Q: What surface of the target does this nanobody cover?

A: A mostly helical face of ribonuclease VapC from Actinomycetota, with hydrophobic side chains flanked by charged ones. All structures and outcomes here are computed predictions, not measurements.

Q: The target sequence is: MTFVLDASVVVACVMPDETSQRATAVLGRLTKTHAIVPSLWSYEVASAIHNAARRGRMTEADAALALRSLVNLPLTHVEPEPTRLIEIAQMTGLTVYDSSYLALSMSRGLPLATFDDRLAAAAIKAGVQILA

The starting nanobody is: QVKLQQSGGGLVQPGGSLRLSCAASESNFIYTIMGWYRQAPGNQRELVATITFGGRTDYADSVKGRFTISRDNAKNTVYLQMNNLEPGDTAVYYCNLEIPDDEDPPEDYWGQGTQVTVSS

The two are predicted to dock like this:
């Protein structure tokens, strides 16, 4: 089943924290399906991985491998409608960036994969299924 | 099709050490969990240790403090450093690569197995 993929899941997958196994299982769906992401997704993930390497939380070699792996993920980049982004941000108090994920889930009737608590809470209030 | 090639193993005295290696043939590595299982004759295959791309490890209680799993992501290779070996560690050790899926059954790939024998 197609789903909307928040950057937080990919970040959790490549980090040595307790959520990495759960994040890995969510991403494992991509062997059989694809995910939908907003255009900003690549920048969010690349920035998070770059910063993790600069802080010594992962090696530069592992950061490069992670970034190369992202290019091969079966993702469709979809631009949410700008007026919808503003409406959702105003209603939820989310950033415009987080609102982009919720906008895609709502417009497409798709579940949302996220480890961001504020985004998850807003999605649940909007009737969007959260993948764990 | 993932292929797993194991190396290492053998006969060792109690208190000795061995290092197992297992190289995977596949790329696109971030959503894999690699690990080691073992099976003694007449027993079920049991988990020894797992490691994620990011380096999160989990160990069976029976090996904590004696075994260390590690992963070289650039080489698609997982290692098991086994120290202070006991006769109870005698088993065939299997490398595993899992692609977990929270909706569908996981994909599991297994190495050929290598015998570890701890005997005086």
């Amino acid at each position: 089943m197609t789903f909307v993929l928040d950057a937080s899941v990919v970040v959790a997958c490549v980090m040595p924290d307790e959520t990495s196994q759960r994040a890995t299982a969510v991403l494992g769906r991509l062997t059989k399906t694809h995910a939908i992401v907003p255009s900003l997704w690549s920048y969010e993930v690349a920035s998070a991985i770059h910063n993790a390497a600069r802080r010594g939380r992962m090696t530069e070699a592992d950061a490069a491998l992670a970034l190369r792996s992202l290019v091969n993920l079966p993702l469709t980049h979809v631009e949410p409608e700008p007026t919808r982004l503003i409406e959702i941000a105003q209603m939820t108090g989310l950033t415009v960036y987080d609102s982009s994920y919720l906008a895609l889930s709502m417009s497409r009737g798709l579940p949302l994969a996220t480890f961001d608590d504020r985004l998850a809470a807003a999605a649940i209030k909007a009737g969007v299924q959260i993948l764990a | 099709q993932v292929k797993l090639q194991q190396s290492g193993g053998g006969l060792v005295q109690p208190g000795g050490s061995l290092r197992l290696s297992c190289a995977a043939s596949e790329s696109n590595f971030i959503y894999t969990i690699m690990g080691w299982y073992r099976q003694a004759p007449g027993n079920q295959r049991e988990l020894v240790a797992t490691i994620t791309f990011g380096g999160r490890t989990d160990y069976a209680d029976s090996v904590k403090g004696r075994f260390t799993i590690s992963r070289d992501n650039a080489k698609n290779t997982v290692y098991l450093q086994m120290n202070n070996l006991e006769p109870g560690d005698t088993a065939v050790y299997y490398c595993n690569l899992e692609i977990p899926d929270d909706e569908d059954p996981p994909e599991d790939y297994w190495g050929q197995g290598t015998q570890v024998t701890v005997s005086s």

Numbering runs sequentially along each chain, with no antibody scheme. What does the first change, G54A in CDR2, do?

A: It is predicted to impair binding severely. The binder's Gly54 only grazes the target's Cys13, Val14, Met15 and Pro16, and with alanine no reliable complex emerges. Perhaps a methyl group has no room, or the loop needs glycine's backbone freedom. The starting design remains the current lead.

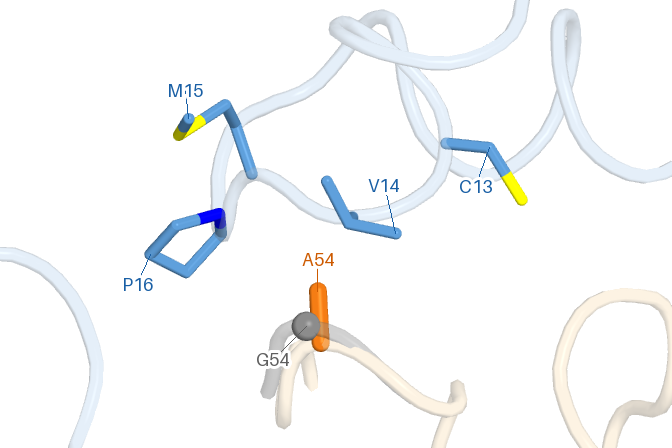
G54A beside target residues Cys13 to Pro16, with the old side chain gray, the new one orange and the target blue. Throughout, dashed lines are the polar contacts of just the one model drawn; the text counts only contacts that most of the models share.

Q: What about D101N in CDR3?

A: The predicted effect is positive. Asp101 lay against the target's Arg29 and formed a salt bridge with Lys32. Asn101 gives up that bridge, keeps Arg29, and packs against target Gly28 while hydrogen-bonding to its backbone. Glycine leaves the helix backbone accessible, which probably suits a small amide. This becomes the current lead.

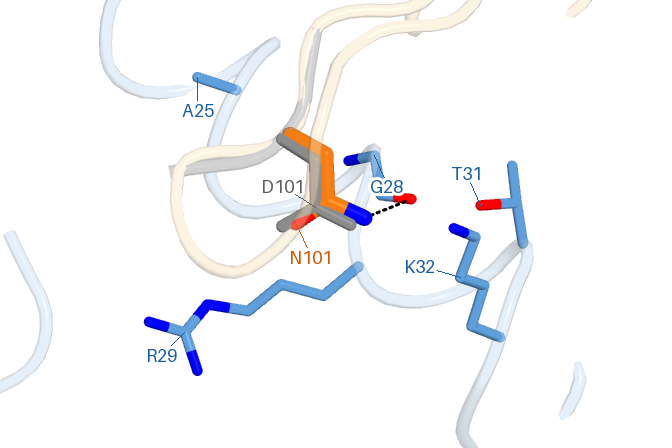
D101N near the target's Gly28, Arg29 and Lys32.

Q: And Y31F, D58N and N101D together?

A: Predicted binding is weaker. In CDR1, Phe31 loses tyrosine's contact with target Leu73, while Asn58 in CDR2 keeps the hydrogen bond to target Gln21. Asp101 trades the Gly28 bond back for the Lys32 bridge. Given the previous step, that reversal plausibly contributes. Asn101 stays.

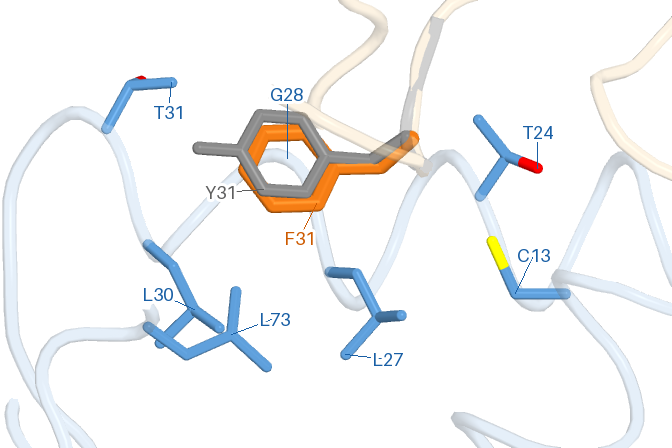
Y31F among the target's Thr24, Leu27, Thr31 and Leu73.

Q: What happens with R56Y in CDR2?

A: The predicted effect is neutral. Arg56 touches the target's Pro16 and Glu18, and the tyrosine ring adds Asp17 and Gln21, while the binder's Ile30 loses target Cys13. Broader coverage brings no clear gain here, so the current lead stands.

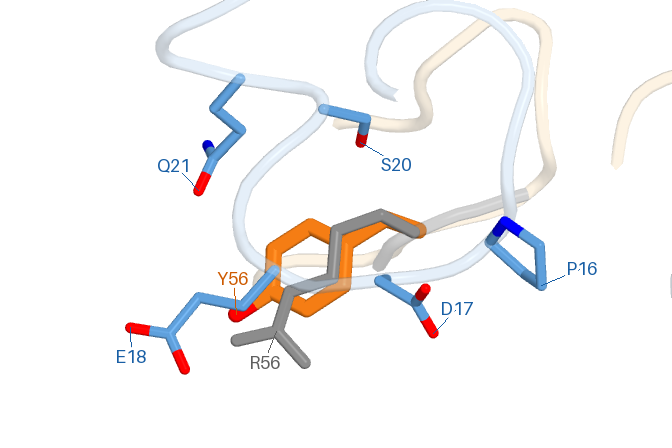
R56Y beside the target's Pro16, Asp17, Glu18 and Gln21.

Q: How do Y31V, T50N and N101R fare?

A: They are strongly disfavored by the calculation. Tyr31 spans the target's Thr24, Leu27, Gly28, Thr31 and Leu73, but the short valine reaches only Leu27. Arg101 swaps the Gly28 hydrogen bond for one to Thr31 and brings positive charge close to Lys32. Lost packing and repulsion may outweigh the new bond from Asn50 in CDR2 to target Gln21. None is kept.

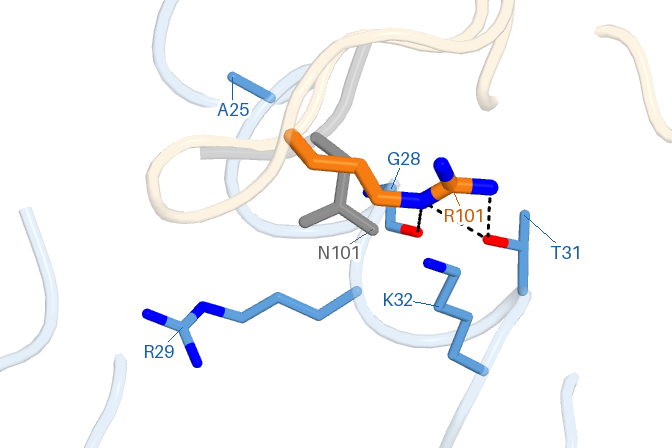
N101R near the target's Gly28, Thr31 and Lys32.

Q: What of F29L, Y31M and E107D?

A: This step is predicted to boost binding. In CDR1, Phe29 had no consistent contact, whereas Leu29 meets target Leu65. Met31 covers less than tyrosine, settling on the target's Leu27 and Leu30, and its flexible, nonpolar chain may suit those leucines. Position 107 in CDR3 stays peripheral, brushing target Lys32 instead of Thr31. Credit cannot be divided, and all three enter the current lead.

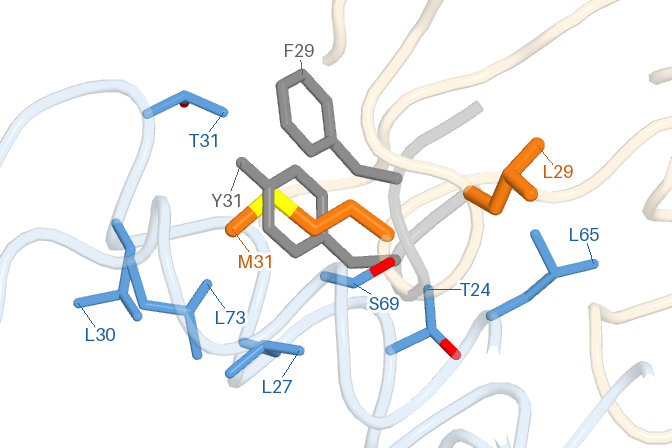
Y31M and F29L with the target's Leu27, Leu30 and Leu65.

Q: Does L29Y make a difference?

A: Predicted binding is essentially unchanged. Tyrosine rests on target Leu65 just as leucine does, suggesting that the site accepts a ring without rewarding it. Leu29 stays.

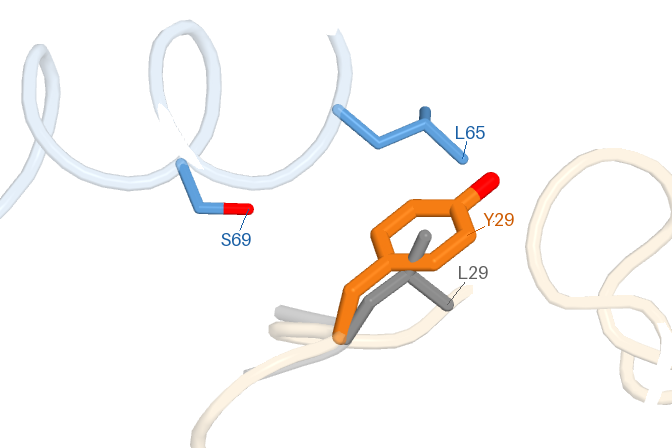
L29Y beside the target's Leu65 and Ser69.

Q: And L29V, I30Y and T52I?

A: The predicted effect is sharply negative, with no dependable binding arrangement. In the current lead, Leu29 touches target Leu65, Thr52 in CDR2 touches Gln21, and Ile30 nestles among Val14, Leu27, Ala66 and Ser69. Tyrosine may be too bulky for that niche, though the other changes could share the blame. All are dropped.

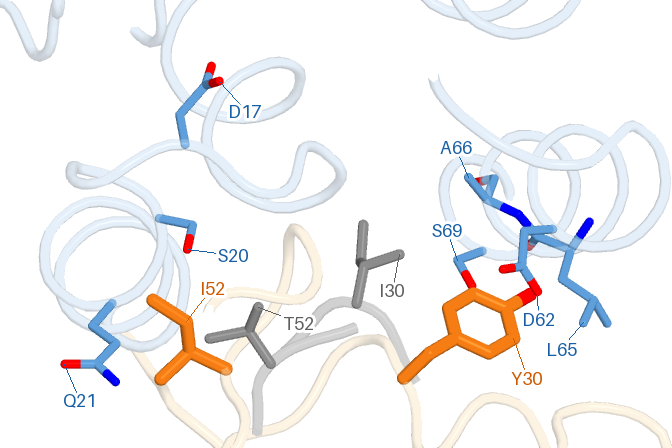
I30Y and T52I laid onto the earlier design's pose, near the target's Gln21, Ala66 and Ser69.

Q: What comes of N28Q, I30L and N101P?

A: They are predicted to diminish binding greatly. Position 28 in CDR1 still only skims the target, and Leu30 misses target Val14. Proline, which cannot donate a hydrogen bond, loses the bond to target Gly28. The binder's neighboring Asp102 also loses its backbone bond to target Ala25 and its packing on Ala25 and Val26, so proline may distort CDR3. The current lead holds.

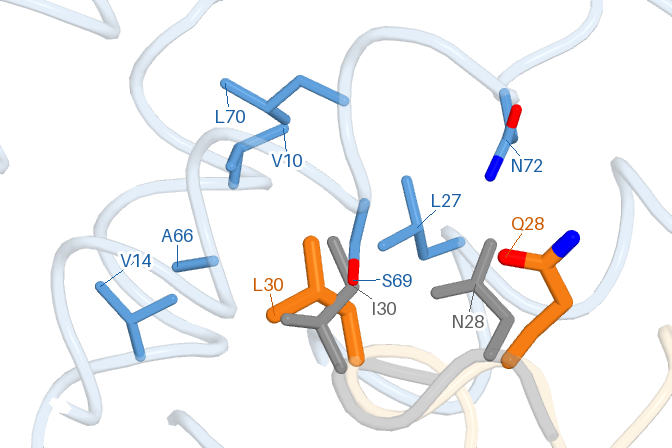
I30L and N28Q with the target's Val14, Leu27, Ala66, Ser69 and Asn72.

Q: How about D102E alone?

A: It is disfavored by the calculation. Glutamate retains aspartate's hold on the target's Ala25 and Val26 and its salt bridge with Arg29, even adding a hydrogen bond to the backbone of Ala132. The binder's Met31 does lose target Leu30, but the contacts offer no clear explanation. Asp102 stays.

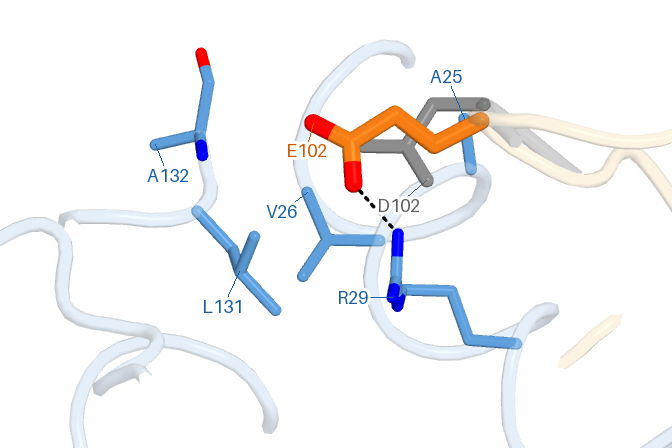
D102E near the target's Ala25, Val26, Arg29 and Ala132.

Q: And F53Y, D102E and P105D in one step?

A: Predicted binding is much weaker. Phe53 in CDR2 lies across the target's Val14, Asp62, Leu65 and Ala66, whereas Tyr53 retains only Val14, and the binder's Leu29 and Ile30 lose packing too. The hydroxyl may fit poorly in this largely nonpolar patch. Glu102, already unfavorable alone, now lacks the backbone bond to target Ala25, and position 105 still just brushes Lys32. Nothing carries forward.

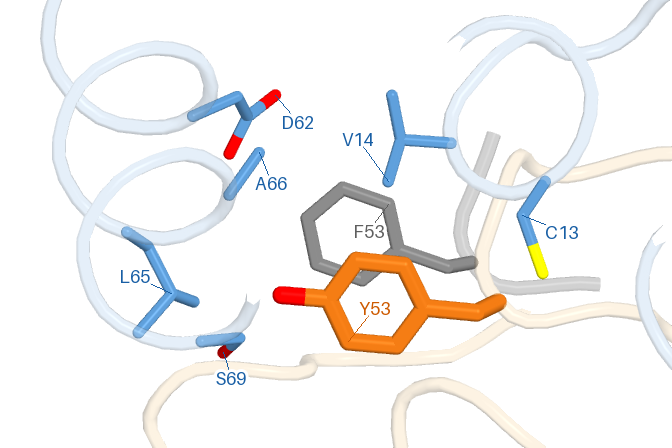
F53Y among the target's Val14, Asp62, Leu65 and Ala66.

Q: What do L29E, D58E and P100F do?

A: They are predicted to impair binding heavily, leaving no trustworthy pose. Before, Leu29 met target Leu65, Asp58 hydrogen-bonded to Gln21, and Pro100 in CDR3 sat on Thr24 and Ala25. A charge beside leucine, or a large ring replacing compact proline, could be responsible. The current lead is unchanged.

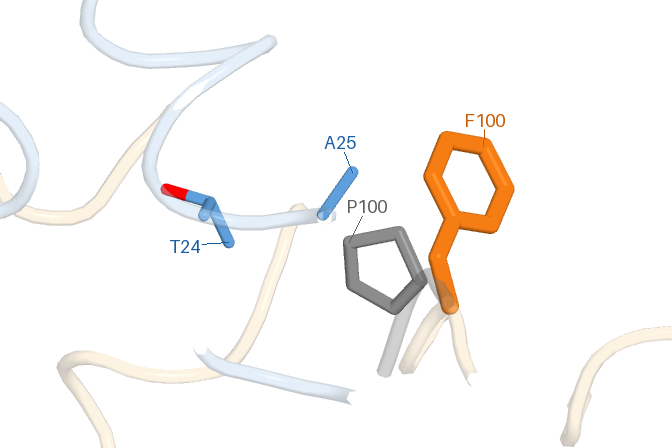
P100F beside the target's Thr24 and Ala25.

Q: What about N28I, R56Y and I99Y?

A: The combination is predicted to improve binding. Ile28 packs against target Asn72 and Tyr99 in CDR3 against target Thr31, where their predecessors hardly made contact. Tyr56 covers the target's Asp17, Glu18 and Gln21, giving up Pro16. The binder's Asp107 also gains a salt bridge with Lys32, though Asp58 loses its bond to Gln21. Since R56Y alone was neutral earlier, the new packing at 28 and 99 may matter more. All three join the current lead.

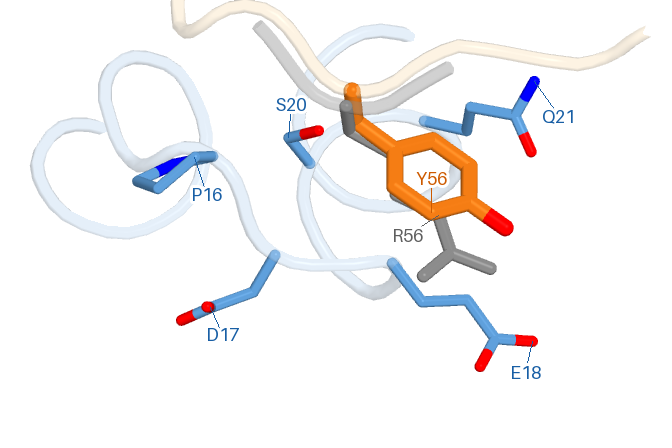
R56Y with the target's Pro16, Asp17, Glu18 and Gln21.

Q: And M31S?

A: The calculation disfavors it strongly. Met31 now reaches the target's Leu27, Gly28, Leu30 and Leu73. Serine keeps only Leu27, and the binder's Ile28 loses target Asn72. A small polar side chain probably leaves this hydrophobic patch unfilled, so Met31 stays.

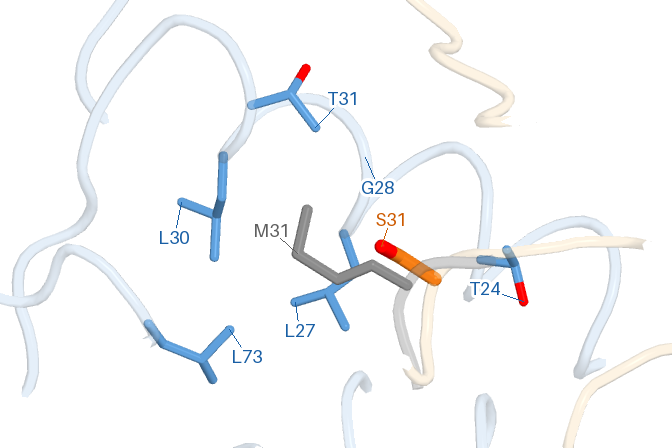
M31S among the target's Leu27, Gly28, Leu30 and Leu73.

Q: How do I33Q, N101E and D107L turn out?

A: The predicted effect is strongly negative. Gln33 in CDR1 loses isoleucine's packing on target Thr24, and Leu107 forfeits the Lys32 salt bridge, although the binder's Asp104 gains one. Glu101 hydrogen-bonds to the backbone of target Arg29 instead of Gly28, and the binder's Asp102 loses its backbone bond to Ala25. Any of these might contribute, and none is kept.

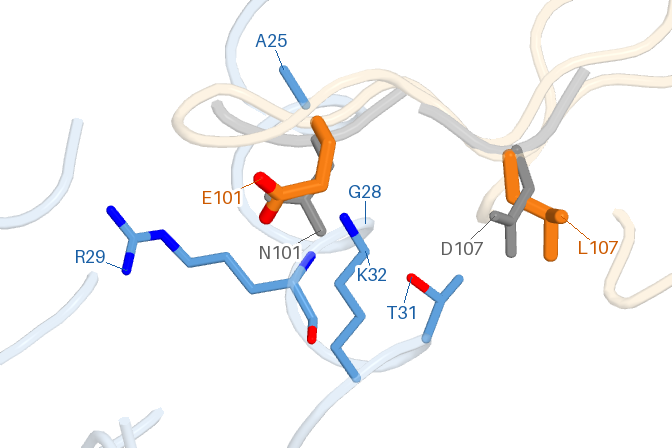
N101E and D107L near the target's Gly28, Arg29 and Lys32.

Q: Which design comes out best?

A: The current lead, carrying N28I, F29L, Y31M, R56Y, I99Y, D101N and E107D. Its predicted binding is far stronger than the starting design's, and its modelled interface is confident.

Its sequence is: QVKLQQSGGGLVQPGGSLRLSCAASESILIMTIMGWYRQAPGNQRELVATITFGGYTDYADSVKGRFTISRDNAKNTVYLQMNNLEPGDTAVYYCNLEYPNDEDPPDDYWGQGTQVTVSS

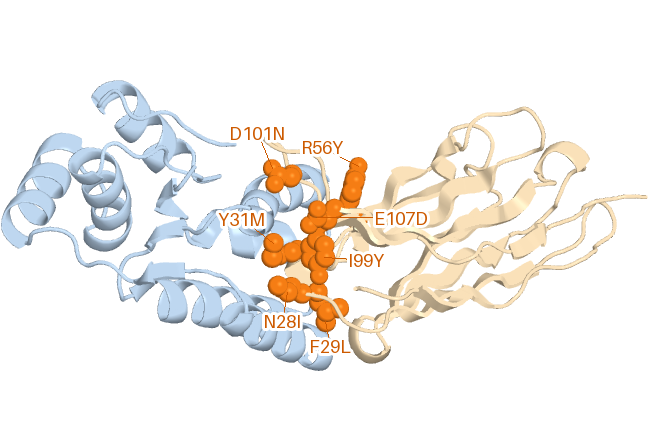
The final complex, with the target pale blue, the binder pale orange and side chains that differ from the start as orange spheres.

Q: What does this target want from a binder?

A: The predictions favor a hydrophobic center, with the binder's Ile30 and Phe53 over the target's Val14 and Ala66, Met31 across its leucines, and leucine or tyrosine at 29 against Leu65. Ile28, Ile33, Tyr99 and Pro100 extend the packing. Along the target's Ala25 to Lys32, they favor the small amide of Asn101 bonded to Gly28, then acidic partners for the basic residues: Asp102 with Arg22 and Arg29, Glu103 with Arg29, and Asp107 with Lys32.

They argue against replacing Gly54, shrinking position 31 to serine, or lengthening Asp102. Less certainly, since these came in combinations, they disfavor tyrosine at 30 or 53, a large ring at 100, and arginine, glutamate or proline at 101.